# Reshaping a nanobody against EutN

The target is the ethanolamine utilization protein EutN from the Terrabacteria group. The site of interest consists of β-strands rich in aliphatic side chains, bordered by loops that carry several charged residues.

Target sequence: MIIAKVVGSIVATTKAEKLTGKKLLIVTPLDMKSIEEDGKPLVAIDTVGSGIGEVVLVVSGSSARQTEATTGVPVDAAIVGIVDQIEIQGNLTFSKGGS

Starting nanobody: QVQLVESGGGLVQAGGSLRLSCAASGRIDSNAPMGWYRQAPGKQRELVAAITSGGETEYGDFVKGRFTISRGNAKNTVYLQMNSLSVEDTAVYYCAALVPTKDKGRYYGHRMTIYWGQGTQVTVSS

Predicted complex (target, then binder):
């Protein structure tokens, strides 16, 4: 389980993507404390309606394939949450919507 | 808000054991997923162990059965039992909790707030 930033999307053929409703996003792993990039980009299926620029929670391996949205999809990672805030010792160090 | 307090770090000889504790204070209303991460000088931060609200556990590959995460009877506390320690386990160990975001007394589905402790130093001497 890691956090990552959504940096792009994969445009599939319109027929396949529109018919399934599935989204494939490009995410860059982040360090959980500093929110700095910490690894190579990967493809993850979006199960939560995230968008570009959001900080997200990503699961991998068999956990990524156990959701209804990922059954039968050849992915190694799934977005399962959106990170709104990070606090360290009561201090807000990341906030998506402001203070 | 939620504060996490780590304890149990210190100096230990190789082959020895330590038990880390993390107590969450404040408004944790459920068995929030919690875990331990570590960072050694010059290395990337890495997962050590995590425990879900349902009690399922996940470990970093380097753990190789040596560490055990557990939840205390007070469900706002987690422990990390570390056995067979080596000098490569020397790092600052951080506790984290994943808490669903509330607004107006309601949970927003997949939205999370991540809380971190200050870290506790573990030093393994040869």
């Amino acid at each position: 389980m890691i956090i990552a930033k959504v940096v792009g999307s994969i445009v599939a053929t319109t027929k396949a993507e529109k018919l399934t409703g599935k989204k494939l996003l490009i995410v860059t792993p982040l360090d959980m404390k500093s929110i700095e990039e910490d690894g190579k980009p990967l493809v993850a299926i979006d199960t939560v309606g995230s968008g570009i620029g959001e900080v997200v929670l990503v699961v991998s391996g068999s956990s990524a394939r156990q959701t209804e949205a990922t059954t039968g999809v050849p992915v190694d990672a799934a977005i399962v949450g959106i990170v709104d805030q990070i606090e360290i010792q009561g201090n807000l160090t990341f906030s998506k919507g402001g203070s | 808000q939620v504060q996490l307090v780590e304890s149990g770090g210190g100096l230990v000889q190789a082959g020895g054991s330590l038990r880390l504790s993390c107590a969450a204070s404040g408004r944790i209303d459920s068995n929030a997923p919690m875990g331990w991460y570590r960072q050694a000088p010059g290395k990337q931060r890495e997962l050590v162990a995590a425990i879900t609200s349902g009690g399922e556990t996940e470990y970093g590959d380097f753990v190789k059965g040596r560490f055990t995460i557990s939840r205390g009877n007070a469900k706002n506390t987690v422990y990390l039992q570390m056995n067979s320690l080596s000098v490569e386990d020397t790092a600052v160990y951080y506790c984290a909790a994943l808490v669903p975001t509330k607004d107006k007394g309601r949970y927003y589905g997949h939205r999370m707030t991540i809380y971190w402790g200050q870290g506790t130093q573990v030093t393994v001497s040869s």

Numbering runs sequentially along each chain, without an antibody scheme. All structures and binding outcomes here are computed rather than measured.

## M112I and I114W

Replacing two CDR3 residues, M112I and I114W, is predicted to impair binding. Neither the starting design nor this variant can be placed reliably on the target, so there are no contacts to explain the difference.

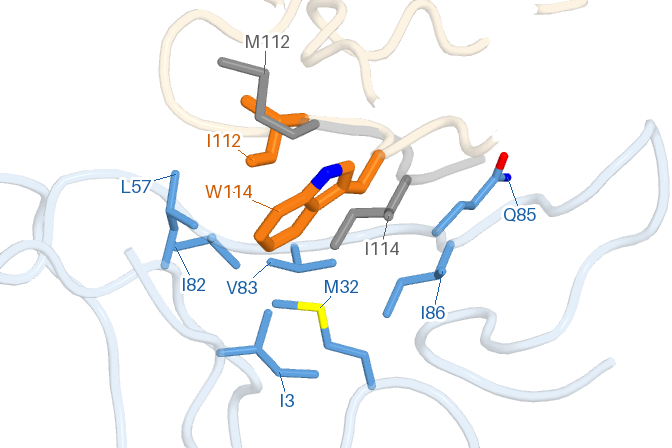
M112I and I114W near target L57, V83 and I86, with old side chains gray, new ones orange and target residues blue. Throughout, dashed lines are the polar contacts of just the one model drawn; only those that persist from model to model count as bonds in the text.

## T113S and I114L

The variant with T113S and I114L ranks worse than the start. Both replacements remove β-branching from CDR3, which could lower its strand propensity, but the binding geometry is unresolved.

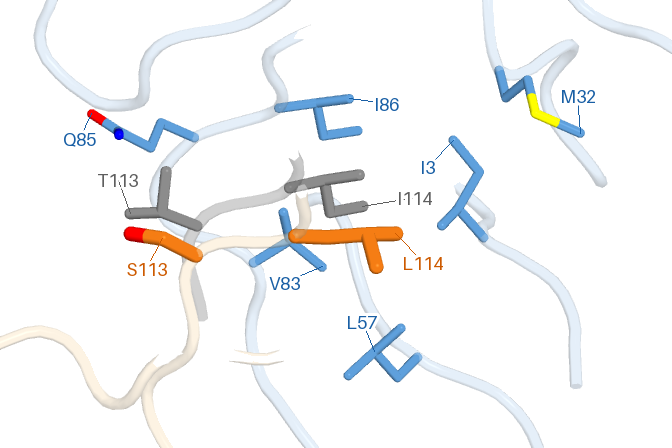
T113S and I114L beside target V83, Q85 and I86.

## R111G and I114T

Together, R111G and I114T are computed to be unfavorable. CDR3 gives up a positive charge and some hydrophobic surface, again without a dependable pose to interpret.

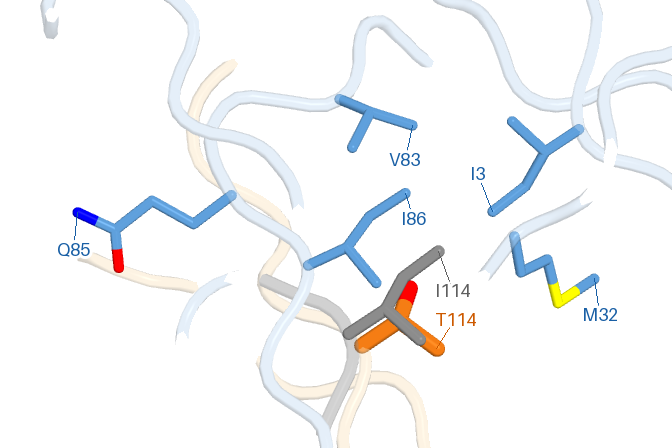
I114T with target I3, M32, V83 and I86.

## T101H and I114S

With T101H and I114S, predicted affinity decreases. CDR3 gains an imidazole and trades an aliphatic side chain for a small hydroxyl, and its placement stays uncertain.

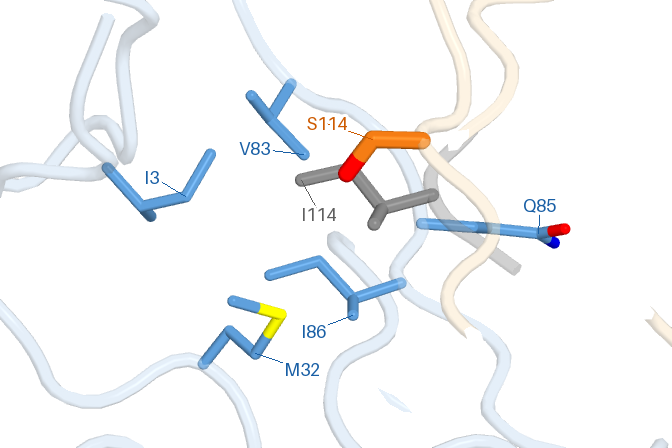
I114S near target V83, Q85 and I86.

## I114L and Y115H

The variant carrying I114L and Y115H, at the end of CDR3, is predicted to bind worse. No reliable contacts emerge to say why, and the starting design remains the running best.

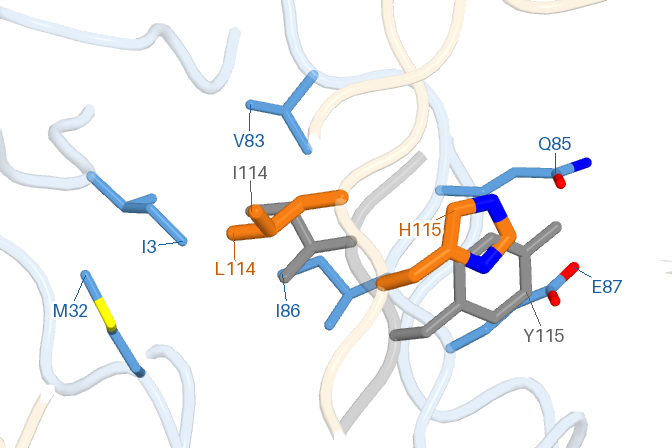
I114L and Y115H alongside target V83, I86 and E87.

## T101R and M112I

Combining T101R and M112I is predicted to improve binding. Where the start has no settled pose, this variant does. Binder R101 forms a salt bridge with target D84. Binder I112 rests against target L57 and V83, while its backbone hydrogen-bonds to those of target I82 and D84.

A β-branched hydrophobic residue plausibly suits this strand-like pairing, and arginine complements the nearby acid, though their contributions cannot be separated. Both replacements are carried forward.

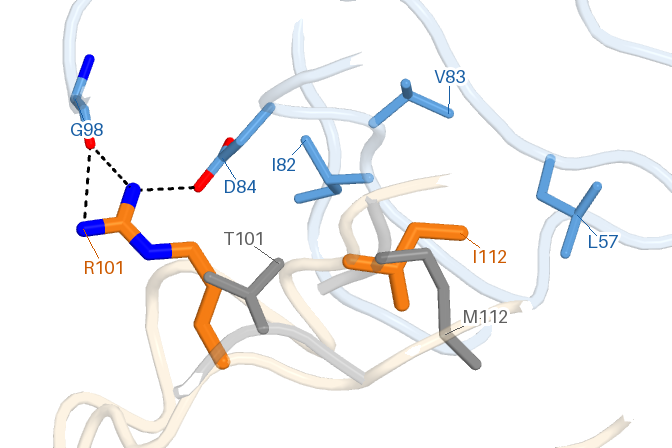
T101R and M112I with target L57, I82, V83 and D84.

## G109S and R111K

Adding G109S and R111K gives a variant that ranks worse than the running best. Beforehand, binder G109 makes no lasting contact and R111 lies against target D84; afterward, the pose is uncertain. Lysine keeps the charge, so the loss may reflect arginine's shape or glycine's flexibility.

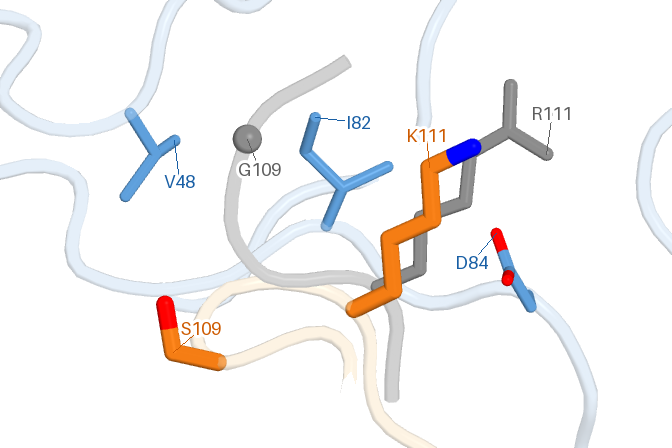
G109S and R111K near target V48, I82 and D84.

## R101Y and R111K

The pair R101Y and R111K is predicted to impair binding. Both binder arginines touch target D84 in the running best, whereas the variant has no reliable placement. Losing the salt bridge from R101 is a reasonable suspect.

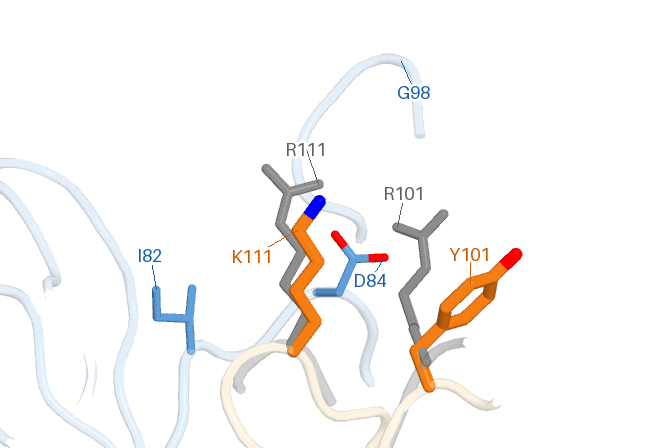
R101Y and R111K with target I82 and D84.

## E58M and R111Y

E58M in CDR2 with R111Y in CDR3 is computed to be unfavorable. In the running best, binder E58 only grazes target M1, V59 and S60, and R111 leans on target D84. With both charges removed the pose becomes doubtful, and either replacement could be responsible.

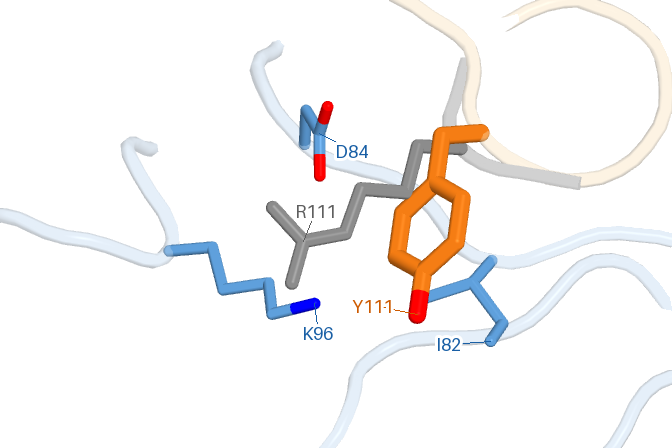
R111Y beside target I82, D84 and K96.

## L98M and V99D

With L98M and V99D in CDR3, predicted affinity increases sharply. Binder M98 sits against target M1 and L57, as leucine did, and position 99 makes no persistent target contact as either valine or aspartate.

The contacts therefore do not explain the gain. Flexible methionine may fit the hydrophobic patch more closely, or aspartate may influence the loop's conformation. Both replacements join the running best.

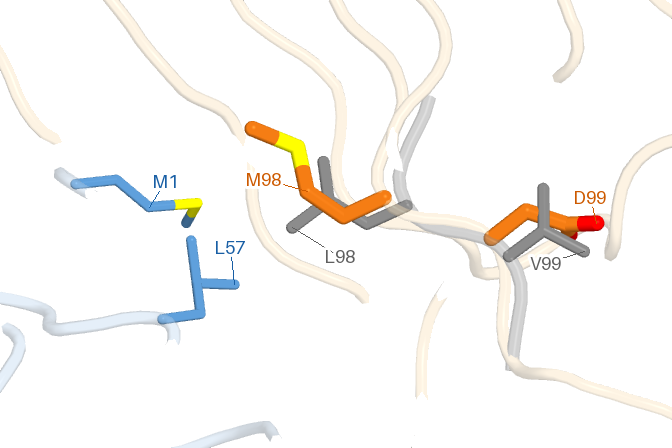
L98M and V99D with target M1 and L57.

## E58M and I114N

The variant with E58M and I114N is predicted to bind far worse. In the running best, binder E58 hydrogen-bonds to the backbone of target M1. Binder I114 covers target V83 and I86 and pairs with the main chain of target Q85 and E87.

The variant loses its defined pose. Methionine cannot reproduce the carboxylate's hydrogen bond, and asparagine is a poor match for aliphatic neighbors, so both may contribute.

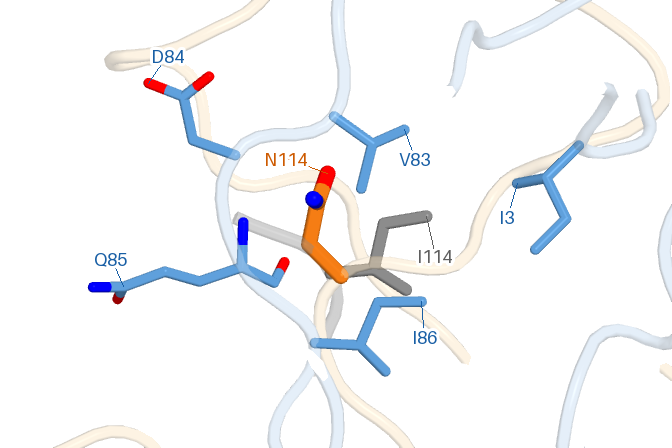
I114N, superposed on the earlier design's pose, near target V83, Q85 and I86.

## M98I and K102Y

Introducing M98I and K102Y makes the design rank far worse. Binder M98 had contacted target M1 and L57, while K102 had no stable partner; now the complex is poorly defined. Branching near the backbone may fit badly at position 98, although an indirect effect of tyrosine is also possible.

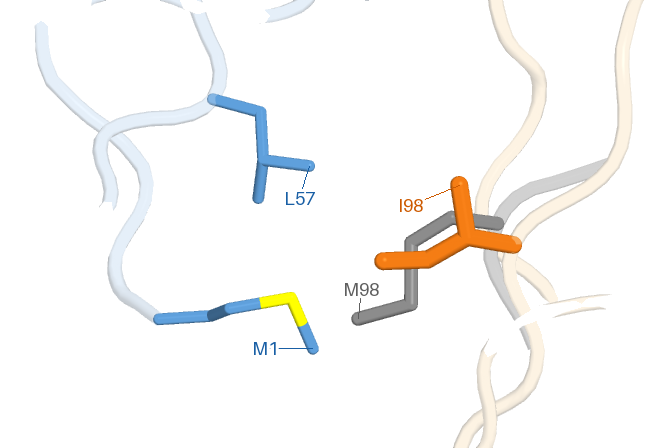
M98I next to target M1 and L57.

## E58S and I112V

E58S together with I112V is computed to be strongly unfavorable, and no trustworthy pose remains. Both replacements shorten an interface side chain. Serine may fail to reach the backbone of target M1, and valine may cover target L57 and V83 less fully than isoleucine.

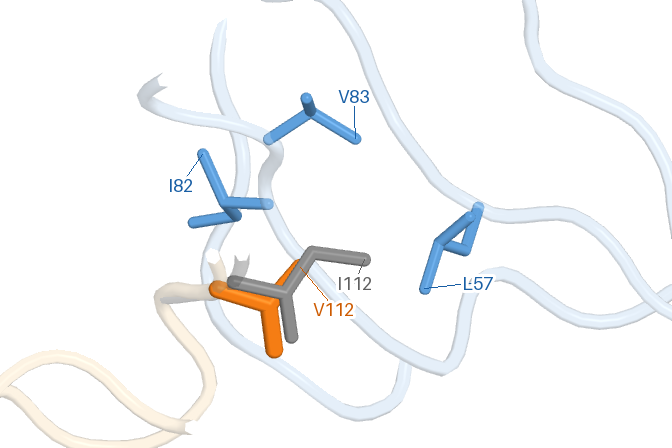
I112V with target L57, I82 and V83.

## R101Y and H110V

The variant bearing R101Y and H110V is predicted to bind worse. Binder V110 preserves histidine's contact with target V48 and its main-chain hydrogen bond to target I82. Binder Y101, however, has no consistent target contact, and the salt bridge to target D84 is gone. That loss is the likelier cause, though the replacement is not tested alone.

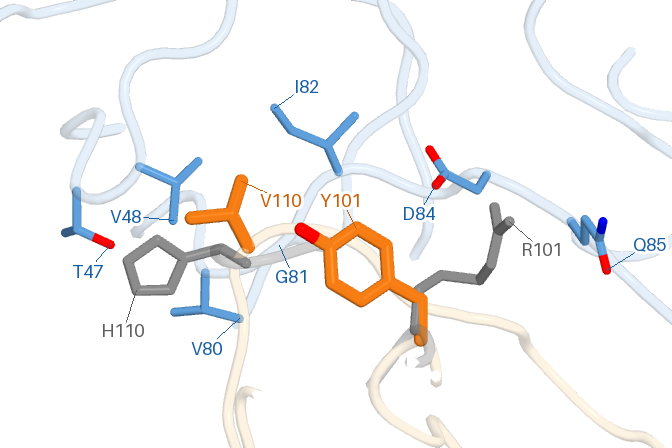
R101Y and H110V near target V48, I82 and D84.

## R111H and T113K

The replacements R111H and T113K are predicted to improve binding. Binder R111 had formed salt bridges with target E54 and D84, but also lay close to the positive charge of target K96. Histidine stays against target I82 and D84 and hydrogen-bonds to D84, giving up the salt bridges along with the like-charge encounter.

Binder T113 had simply touched target Q85. Lysine retains that contact, adds a hydrogen bond to it, and reaches target E87 to form a salt bridge. The pair seems to move positive charge to a more suitable spot, and both are carried forward.

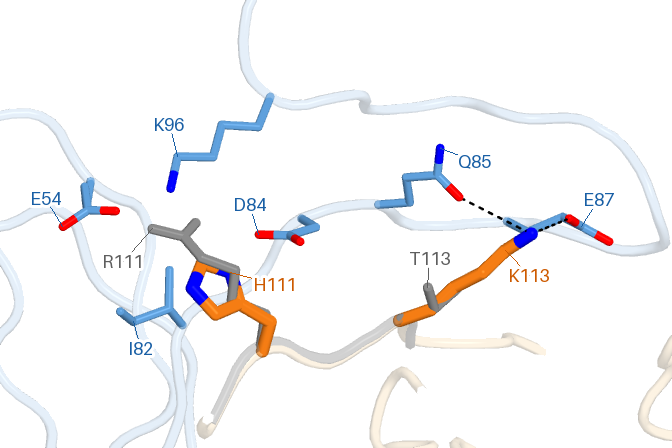
R111H and T113K among target E54, D84, Q85, E87 and K96.

## E58Q and I114H

With E58Q and I114H, predicted affinity decreases steeply. In the running best, binder E58 hydrogen-bonds to the backbones of target M1 and S60 and to the S60 side chain, while I114 lies on target V83 and I86. The variant cannot be positioned with confidence. An amide may disrupt the carboxylate's network, and polar histidine may suit the hydrophobic patch poorly.

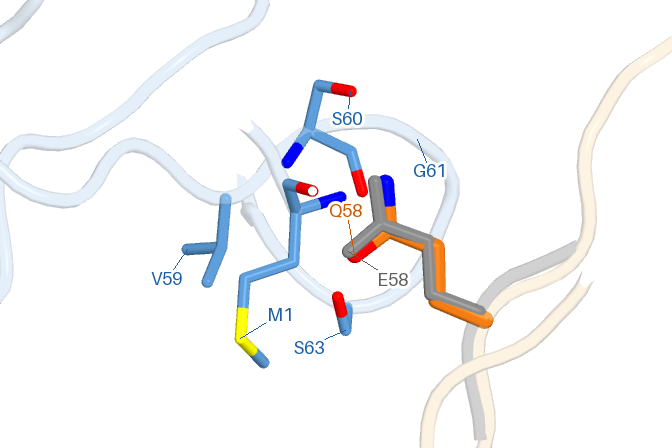
E58Q, overlaid on the earlier design's pose, with target M1, V59 and S60.

## Y108R and H110V

The variant with Y108R and H110V ranks far worse. Binder Y108 had no regular target contact, H110 had engaged target V48 and I82, and the pose is now unresolved. Since V110 kept those contacts in an earlier background, suspicion falls on the added arginine or the combination, but the contacts do not settle it.

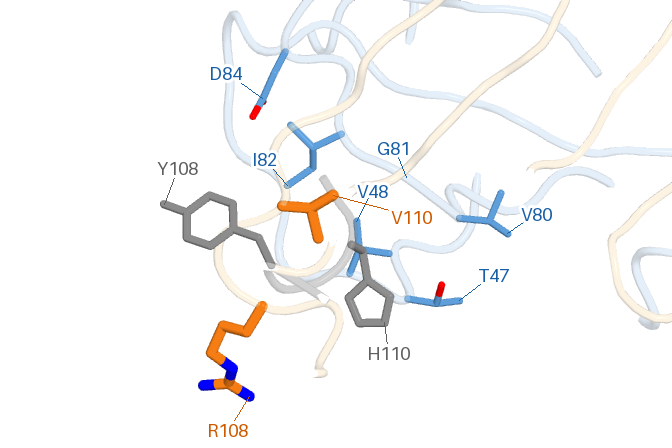
Y108R and H110V, placed on the earlier design's pose, near target V48, I82 and D84.

## The resulting design and what EutN wants

The overall best carries L98M, V99D, T101R, R111H, M112I and T113K. It ranks far better than the start, with moderate confidence in its predicted interface.

Final nanobody: QVQLVESGGGLVQAGGSLRLSCAASGRIDSNAPMGWYRQAPGKQRELVAAITSGGETEYGDFVKGRFTISRGNAKNTVYLQMNSLSVEDTAVYYCAAMDPRKDKGRYYGHHIKIYWGQGTQVTVSS

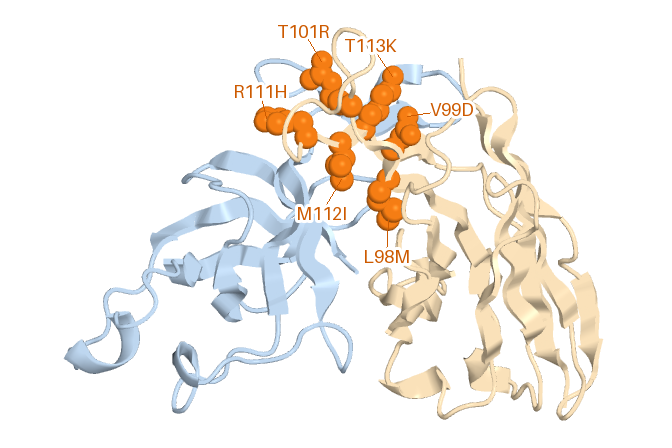
The whole final complex, with the target pale blue, the binder pale orange and side chains that differ from the start as orange spheres.

The predictions favor a binder that pairs its backbone with target I82 through Q89, using CDR3 positions 110, 112 and 114 and framework W116. Isoleucines at binder 112 and 114 cover target L57, V83 and I86, and methionine at 98 extends this hydrophobic contact to target M1.

Around that core, the favored side chains are polar and complementary: binder R101 and H111 at target D84, binder K113 at target Q85 and E87, and the binder E58 carboxylate at target M1 and S60. Binder D99 belongs to the favored set without an evident contact.

Because replacements come in pairs, the cautions about single positions are inferences. The predictions argue against replacing binder I114 or E58, shortening I112, putting a β-branched residue at 98, or removing the positive charge at 101.